Engineer: The target is an NYN domain-containing protein from Brassicaceae: MSAFPGDYAAAETGIFWDIEDCKIDVDLNASQVLQNIKLTISRAGHHGTVSIRAYGDMTGHEFPSEGIKLNHFPAGERYARHSKMLEDIIAWSAEHPQPSNLMLIMKDTSPDFIEVVQLLKSKKNYMFHIVQPGSGFGRA

The starting binder is a nanobody, numbered sequentially along its chain: EVQLQASGGGLVQAGGSLRLSCAASRSIANILFLGWYRQAPGKQRELVASIIGETILRYPDSVKGRFAISRDNAENTVYLQMNSLKPEDTAVYYCNTIEGVGGSFWGQGTQVTVSS

Backbone model:
Amino acid sequence: MSAFPGDYAAAETGIFWDIEDCKIDVDLNASQVLQNIKLTISRAGHHGTVSIRAYGDMTGHEFPSEGIKLNHFPAGERYARHSKMLEDIIAWSAEHPQPSNLMLIMKDTSPDFIEVVQLLKSKKNYMFHIVQPGSGFGRA
Amino acid sequence: EVQLQASGGGLVQAGGSLRLSCAASRSIANILFLGWYRQAPGKQRELVASIIGETILRYPDSVKGRFAISRDNAENTVYLQMNSLKPEDTAVYYCNTIEGVGGSFWGQGTQVTVSS
Repeated sequence: MSAFPGDYAAAETGIFWDIEDCKIDVDLNASQVLQNIKLTISRAGHHGTVSIRAYGDMTGHEFPSEGIKLNHFPAGERYARHSKMLEDIIAWSAEHPQPSNLMLIMKDTSPDFIEVVQLLKSKKNYMFHIVQPGSGFGRA
Repeated sequence: EVQLQASGGGLVQAGGSLRLSCAASRSIANILFLGWYRQAPGKQRELVASIIGETILRYPDSVKGRFAISRDNAENTVYLQMNSLKPEDTAVYYCNTIEGVGGSFWGQGTQVTVSS
């Protein structure tokens, strides 16, 4: 049975961010982007707990010690970081009972991500959001 | 919890083939993610083949076209067919699944050694 829209407002939101696809703009820092991501979620009507995972080359970024889980991959390791993202999304689906919200912050969703999203939708009452580069990502 | 044990490794000449098997402790029919991983000495474990659901197959470019993952739900077994093997494929190979947060059982793995 599918969850009603109101159920998603209080549900937890898992955020999976490819920082190579959706980079921190040069005029912003990691803390500002994190705050703006949380604002984006709240403006979309989702007010539950937010868990954020970032994937990519963490060198040169100063992320807060709390509120985000960092998964370091050299920038050219797209397969490895996307594989970790998919593994984490699948693990999320097993840990978090419905309803839950997932936000994918990445460029050019590959066919296999789309197929996984459809598969999870068919098995779980999850709401998915996909945020792409150039969408104003990370800005107030 | 599902336990997966890899076998079928060995010594093979470059250009050769091997088929690895992964026996599950219980039914794999409803398991969403099944993967083959490898770890060479001094390197991090890497995912080299995966099945998501029934039909979604993923491979890194380094093995694409040479490796093929498959599953046999009736036999509770996952396979990795490895063709055109190269010395850089030398590693211990493991199979695993994702059923949730928490430790997956990795087992001992199976050694594949490709001589030049």

Where does it sit?

Analyst: On a helical surface, where the target's Leu86, Ile90, Val116 and Leu119 offer hydrophobic side chains alongside the acidic Glu87, Asp112 and Glu115. All three CDRs and some framework residues take part. Every structure and every effect on binding here is computed, not measured. Each design is compared with the parent, meaning the best design so far.

Engineer: Val101 in the binder's CDR3 rests against the target's Glu95. What does V101T do?

Analyst: It is predicted to impair binding. Thr101 only grazes the target's Ala94, and in CDR2, Ile52 gains the target's Leu86 while Ile56 loses Val116. Threonine keeps valine's shape but trades a methyl for a hydroxyl, which may find no partner here.

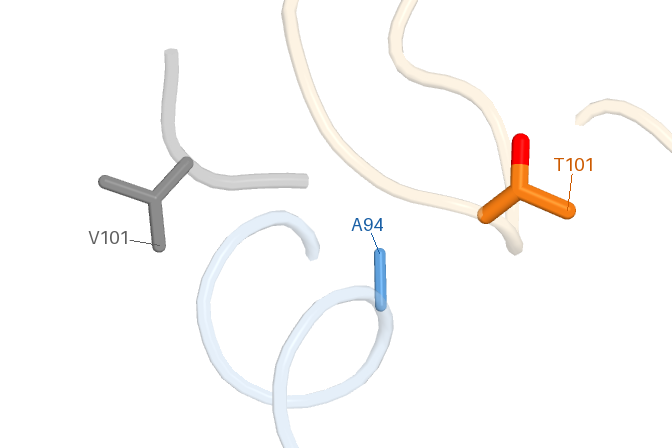
V101T near the target's Ala94, with the old binder laid onto the new pose; in close-ups the old side chain is gray, the new one orange and target residues blue. These views use one predicted model apiece and draw its polar contacts as dashes; the text counts only contacts that most of the models share.

Engineer: Leu32 in CDR1 touches the target's Leu119. How about L32Y?

Analyst: That design comes out behind in the prediction. Tyr32 lies against the target's Lys123 instead, and the binder's Ile52 picks up Leu86. A rigid ring may fit this spot less well than leucine.

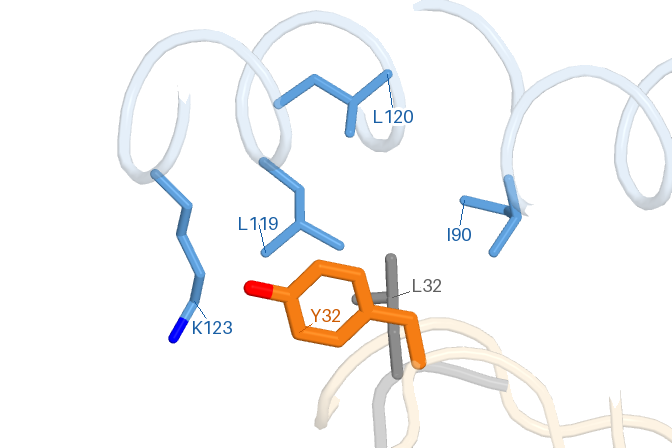
L32Y with the target's Ile90, Leu119, Leu120 and Lys123.

Engineer: Arg58 in CDR2 lies against the target's Tyr79, Leu86 and Asp112, hydrogen-bonds to Ser83 and forms a salt bridge with Asp112. What happens with R58W?

Analyst: It is predicted to impair binding severely, and the binder can no longer be placed reliably. Tryptophan offers plenty of surface but no positive charge for the target's aspartate, which is probably part of the cost.

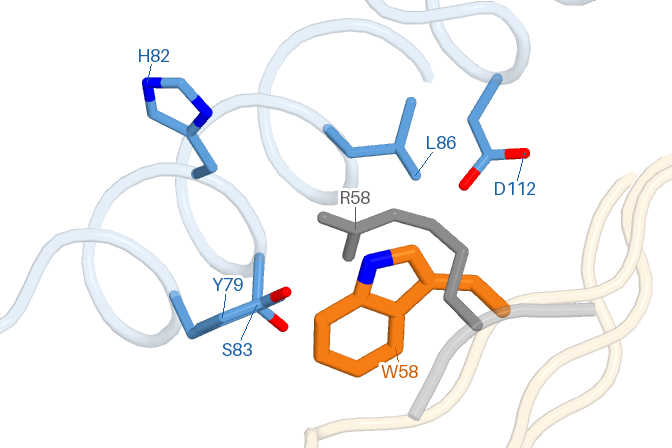
R58W with the target's Tyr79, His82, Ser83, Leu86 and Asp112.

Engineer: And R58K, keeping a positive charge where arginine meets the target's Ser83 and Asp112?

Analyst: Lysine also comes out far behind in the prediction, again without a trustworthy pose. Charge alone seems insufficient. Arginine reaches farther, and its flat guanidinium group can donate hydrogen bonds in several directions, which may let it serve both partners.

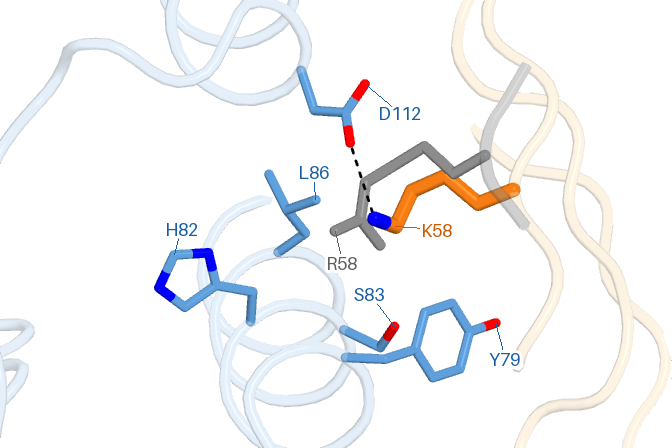
R58K with the target's Tyr79, His82, Ser83, Leu86 and Asp112.

Engineer: Gly100 in CDR3 just brushes the target's Ala91, Ala94 and Glu95. What about G100L?

Analyst: Predicted binding suffers badly. Leu100 meets the target's Lys123 and Lys124, with a backbone hydrogen bond to the latter, and the binder's Thr55 bonds to Glu115. But Phe33 loses the target's Glu87, and Ile52 and Ile56 both lose Val116. The leucine may draw the loop elsewhere at the expense of central packing.

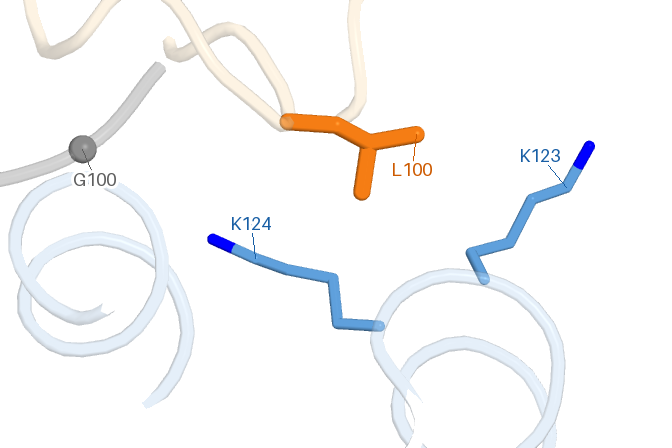
G100L with the target's Lys123 and Lys124, the old binder laid onto the new pose.

Engineer: Gly53 in CDR2 makes faint contact with the target's Leu119. How does G53Y fare?

Analyst: It falls behind the parent in the prediction. The ring reaches the target's Leu119, Leu120 and Lys123, but the pose shifts and the binder's Arg58 leaves Tyr79. Making room for tyrosine probably disturbs the fit elsewhere.

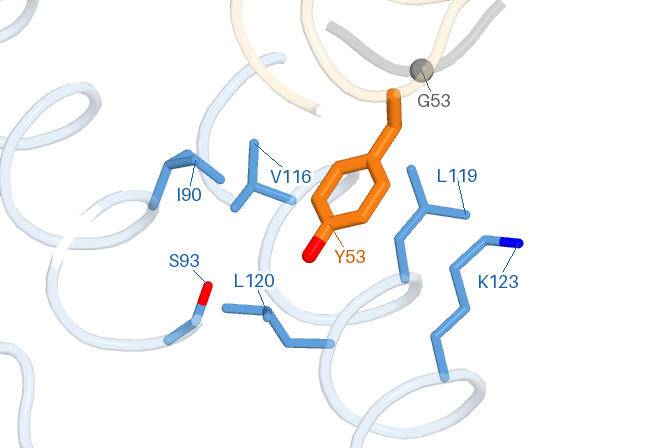
G53Y with the target's Ile90, Ser93, Val116, Leu119, Leu120 and Lys123.

Engineer: Ile98 in CDR3 sits against the target's Glu87, Ile90 and Ala91. What does I98A give?

Analyst: It is predicted to improve binding, and this design becomes the parent. Ala98 keeps only the Glu87 contact, while the neighboring Glu99 now leans on the target's Ile90. Removing a branched side chain may let the loop settle more comfortably against the helix.

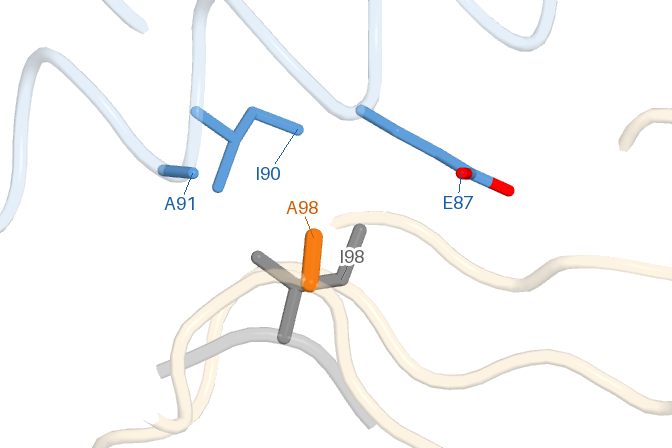
I98A with the target's Glu87, Ile90 and Ala91.

Engineer: Phe33 in CDR1 covers the target's Glu87 and Ile90. What about F33L?

Analyst: The swap is predicted to impair binding. Leu33 touches the same residues, but the binder shifts. Its Asn30 backbone bonds to the target's Lys123, Ser50 bonds to Glu87, and Leu32 reaches Leu120. Meanwhile its Tyr37 loses a hydrogen bond to Glu87, Ile56 leaves Glu115 and Arg58 leaves Tyr79. The flat ring likely helps set the binder's orientation.

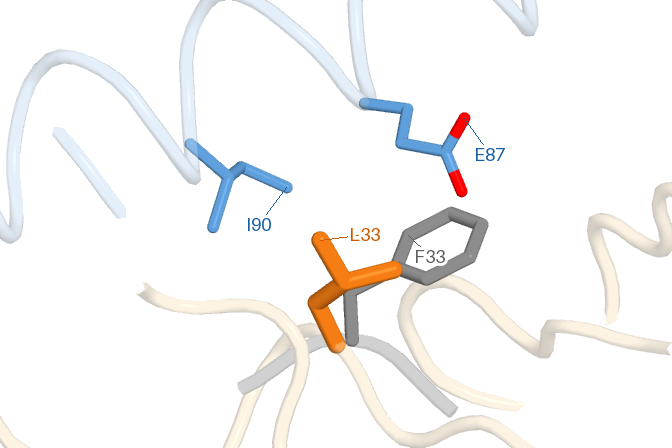
F33L with the target's Glu87 and Ile90.

Engineer: In this parent, Gly100 has no consistent contact with the target. What does G100D change?

Analyst: Predicted binding is essentially unchanged, so the parent stays. Asp100 makes no lasting contact either. Unlike the leucine tried on the starting design, it may simply remain in solvent.

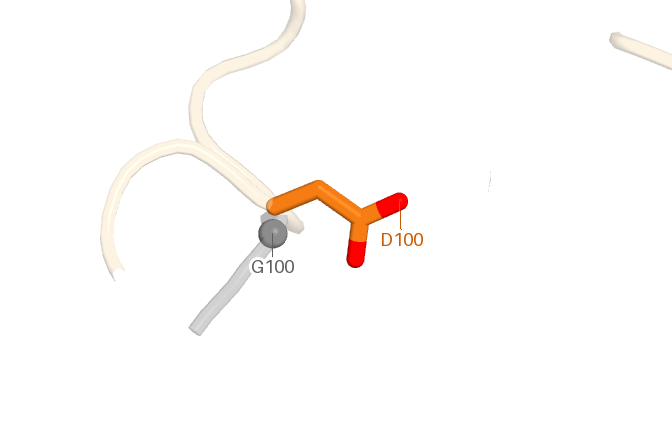
G100D, with no target residue close enough to be drawn.

Engineer: Next door in CDR3, Glu99 leans on the target's Ile90. How does E99S do?

Analyst: It comes out far behind in the prediction. Ser99 hydrogen-bonds to the target's Lys84 and, through the backbone, to Glu87, while the binder's Ile52 gains Leu86. But position 99 no longer covers Ile90. Glutamate's carbon stem may provide packing that short, polar serine cannot.

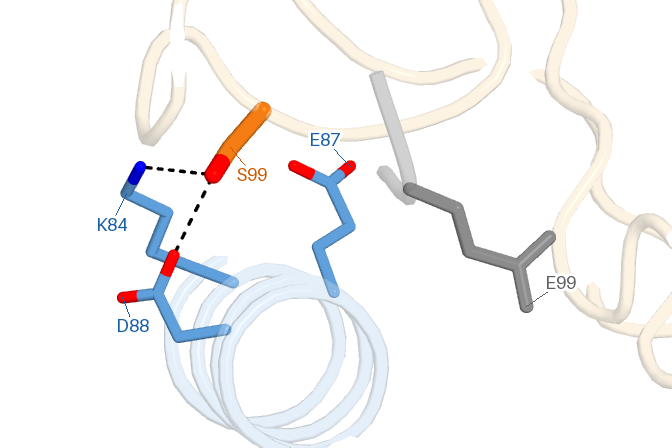
E99S with the target's Lys84, Glu87 and Asp88, the old binder laid onto the new pose.

Engineer: Ile52 in CDR2 contacts the target's Val116. What about I52A?

Analyst: Alanine here is predicted to impair binding. It only skims the target's Val116 and Leu119. The binder's Thr55 gains packing and a hydrogen bond with Glu115, and Leu57 reaches Asp112, but Ile56 loses Glu115 and Arg58 loses Tyr79 and its Ser83 bond. CDR2 seems to rearrange around an underfilled hydrophobic patch.

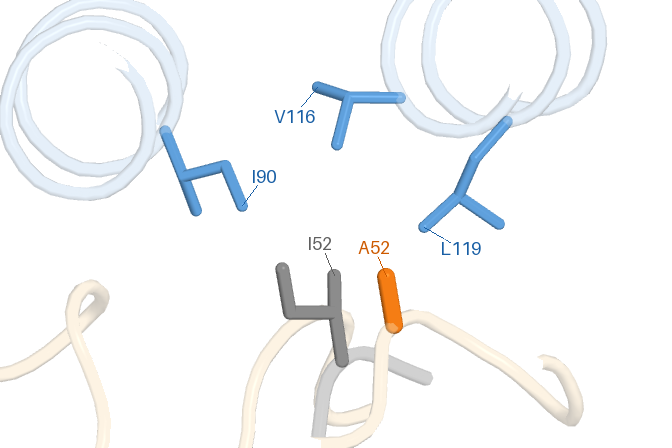
I52A with the target's Ile90, Val116 and Leu119.

Engineer: Ala98 in CDR3 touches the target's Glu87. What happens with A98G?

Analyst: The prediction puts it far behind. Gly98 hardly reaches the target's Glu87 and Ala91, although the binder's Val101 regains Glu95. Glycine removes the methyl and loosens the backbone. With isoleucine also trailing alanine, the position appears to suit a small side chain that still restrains the loop.

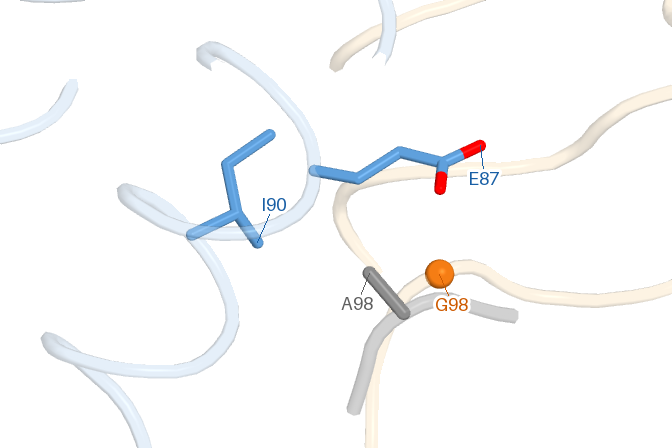
A98G with the target's Glu87 and Ile90.

Engineer: Leu32 in CDR1 now lies against the target's Lys123. How about L32W?

Analyst: It is predicted to impair binding sharply. Trp32 spreads over the target's Ile90, Leu119 and Leu120, yet the binder's Arg58 loses Tyr79. Tyrosine also trailed leucine, so aromatic bulk here may compromise the overall fit despite the hydrophobic surface nearby.

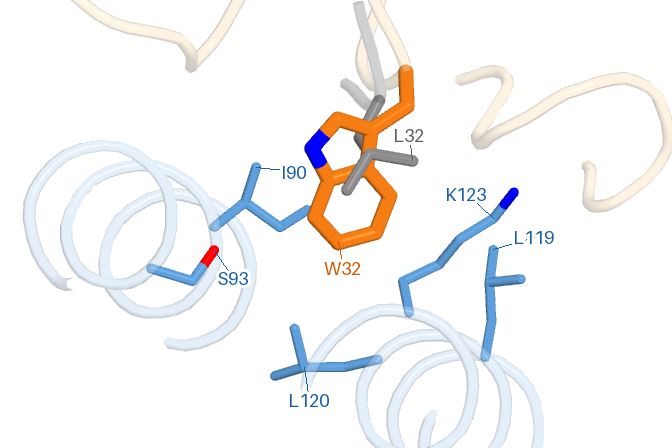
L32W with the target's Ile90, Ser93, Leu119, Leu120 and Lys123.

Engineer: Back at Ile52, against the target's Val116, what does I52L do?

Analyst: Leucine comes out behind in the prediction. It still meets Val116, so the contacts don't explain the loss. Taken with the alanine result, this suggests that isoleucine's branching matters as well as its size.

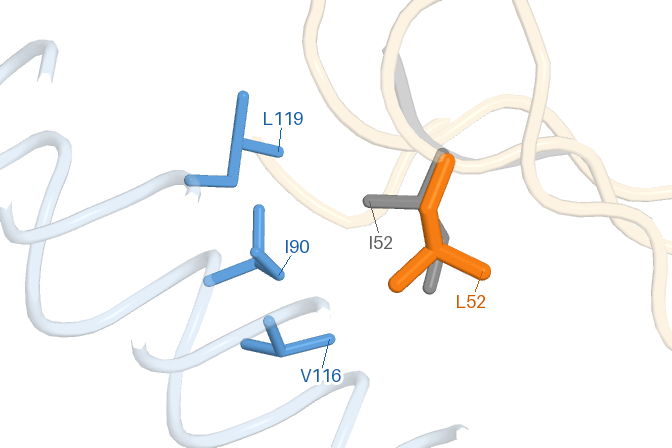
I52L with the target's Ile90, Val116 and Leu119.

Engineer: Ile56 in CDR2 rests on the target's Glu115 and Val116. And I56L?

Analyst: This design comes out ahead in the prediction and becomes the parent, retaining Ala98. Leu56 lies along the target's Asp112 and Glu115, the binder's Ile52 gains Leu86, and Thr55 hydrogen-bonds to Glu115. Moving the branch away from the backbone may seat CDR2 better. Both neighboring gains also appear in designs that fall behind, so neither ensures an advantage.

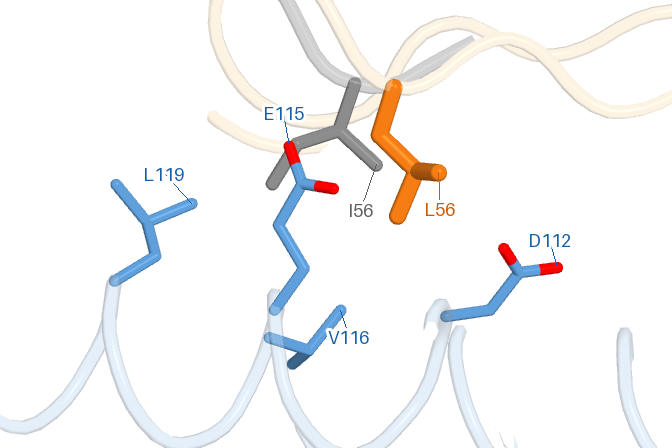
I56L with the target's Asp112, Glu115, Val116 and Leu119.

Engineer: Arg58 still links the target's Tyr79, Ser83, Leu86 and Asp112. What about R58A?

Analyst: Predicted binding drops steeply, and no dependable pose emerges. Alanine can supply neither the salt bridge nor the side-chain hydrogen bond. With bulky, charged and small replacements all faring this way, arginine looks like a specific anchor.

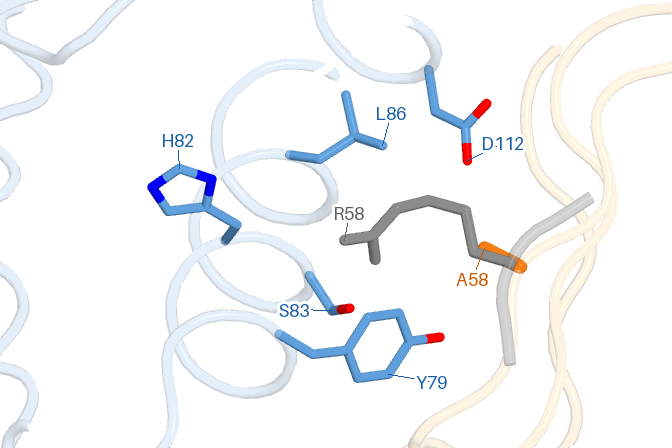
R58A with the target's Tyr79, His82, Ser83, Leu86 and Asp112.

Engineer: Tyr59 in CDR2 only grazes the target's Tyr79. How does Y59W compare?

Analyst: It is predicted to impair binding. Trp59 makes the same marginal contact, while the binder's Ala98 gains the target's Ile90 and Ala91. Those contacts leave the decline unexplained.

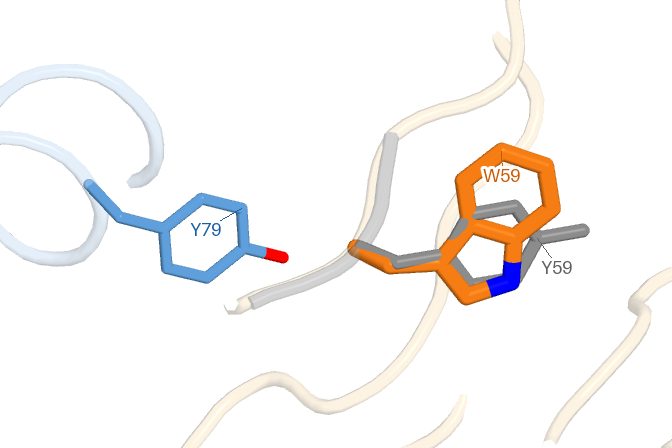
Y59W with the target's Tyr79.

Engineer: Gly100 still has no stable target contact. What does G100D do with Leu56 in place?

Analyst: It comes out level in the prediction, and the parent keeps its glycine. The aspartate again finds no regular partner, consistent with an exposed position.

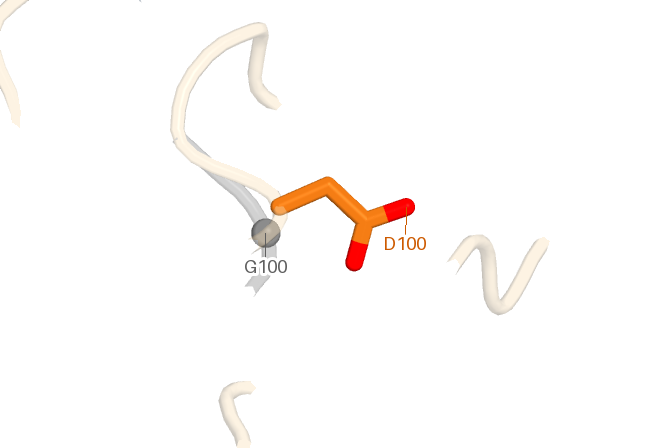
G100D in the Leu56 parent, with no target residue near enough to be drawn.

Engineer: Which design is best overall?

Analyst: The one carrying I98A and I56L. It is predicted to bind far better than the start, with a confidently modelled interface. Its sequence is: EVQLQASGGGLVQAGGSLRLSCAASRSIANILFLGWYRQAPGKQRELVASIIGETLLRYPDSVKGRFAISRDNAENTVYLQMNSLKPEDTAVYYCNTAEGVGGSFWGQGTQVTVSS

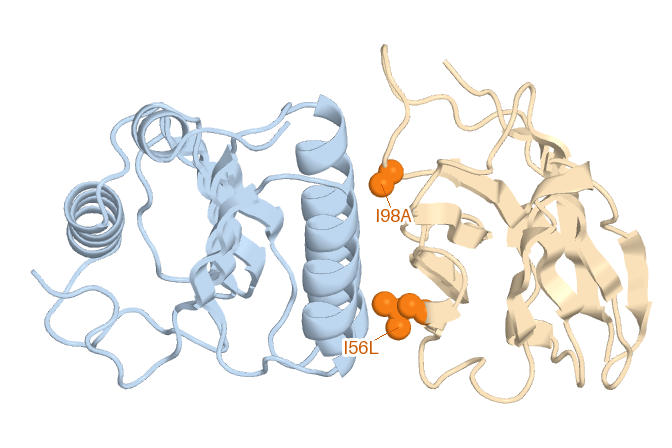
The final complex, with the target pale blue, the binder pale orange and side chains that differ from the start as orange spheres.

Engineer: What does this target want from a binder?

Analyst: The predictions favor arginine at binder position 58, bridging the target's Ser83 and Asp112 and lying against Tyr79 and Leu86. For the hydrophobic center, they favor Ile52 against the target's Leu86, Ile90 and Val116, and the ring of Phe33 over Glu87 and Ile90. The binder's Leu56 and Thr55 meet the acidic edge around Glu115, while its framework adds hydrogen bonds from Tyr37 to Glu87 and from the Leu47 backbone to Tyr79.

In CDR3, they favor alanine at 98, the long side chain of Glu99 against the target's Ile90 and Ala94, and valine over threonine at 101. Position 100 tolerates glycine or aspartate.

They weigh against replacing Arg58, against the larger rings tried at binder positions 32, 53 and 59, and against glycine at 98, serine at 99 or leucine at 100. In these models, new contacts often fail to pay when they come with the loss of existing packing.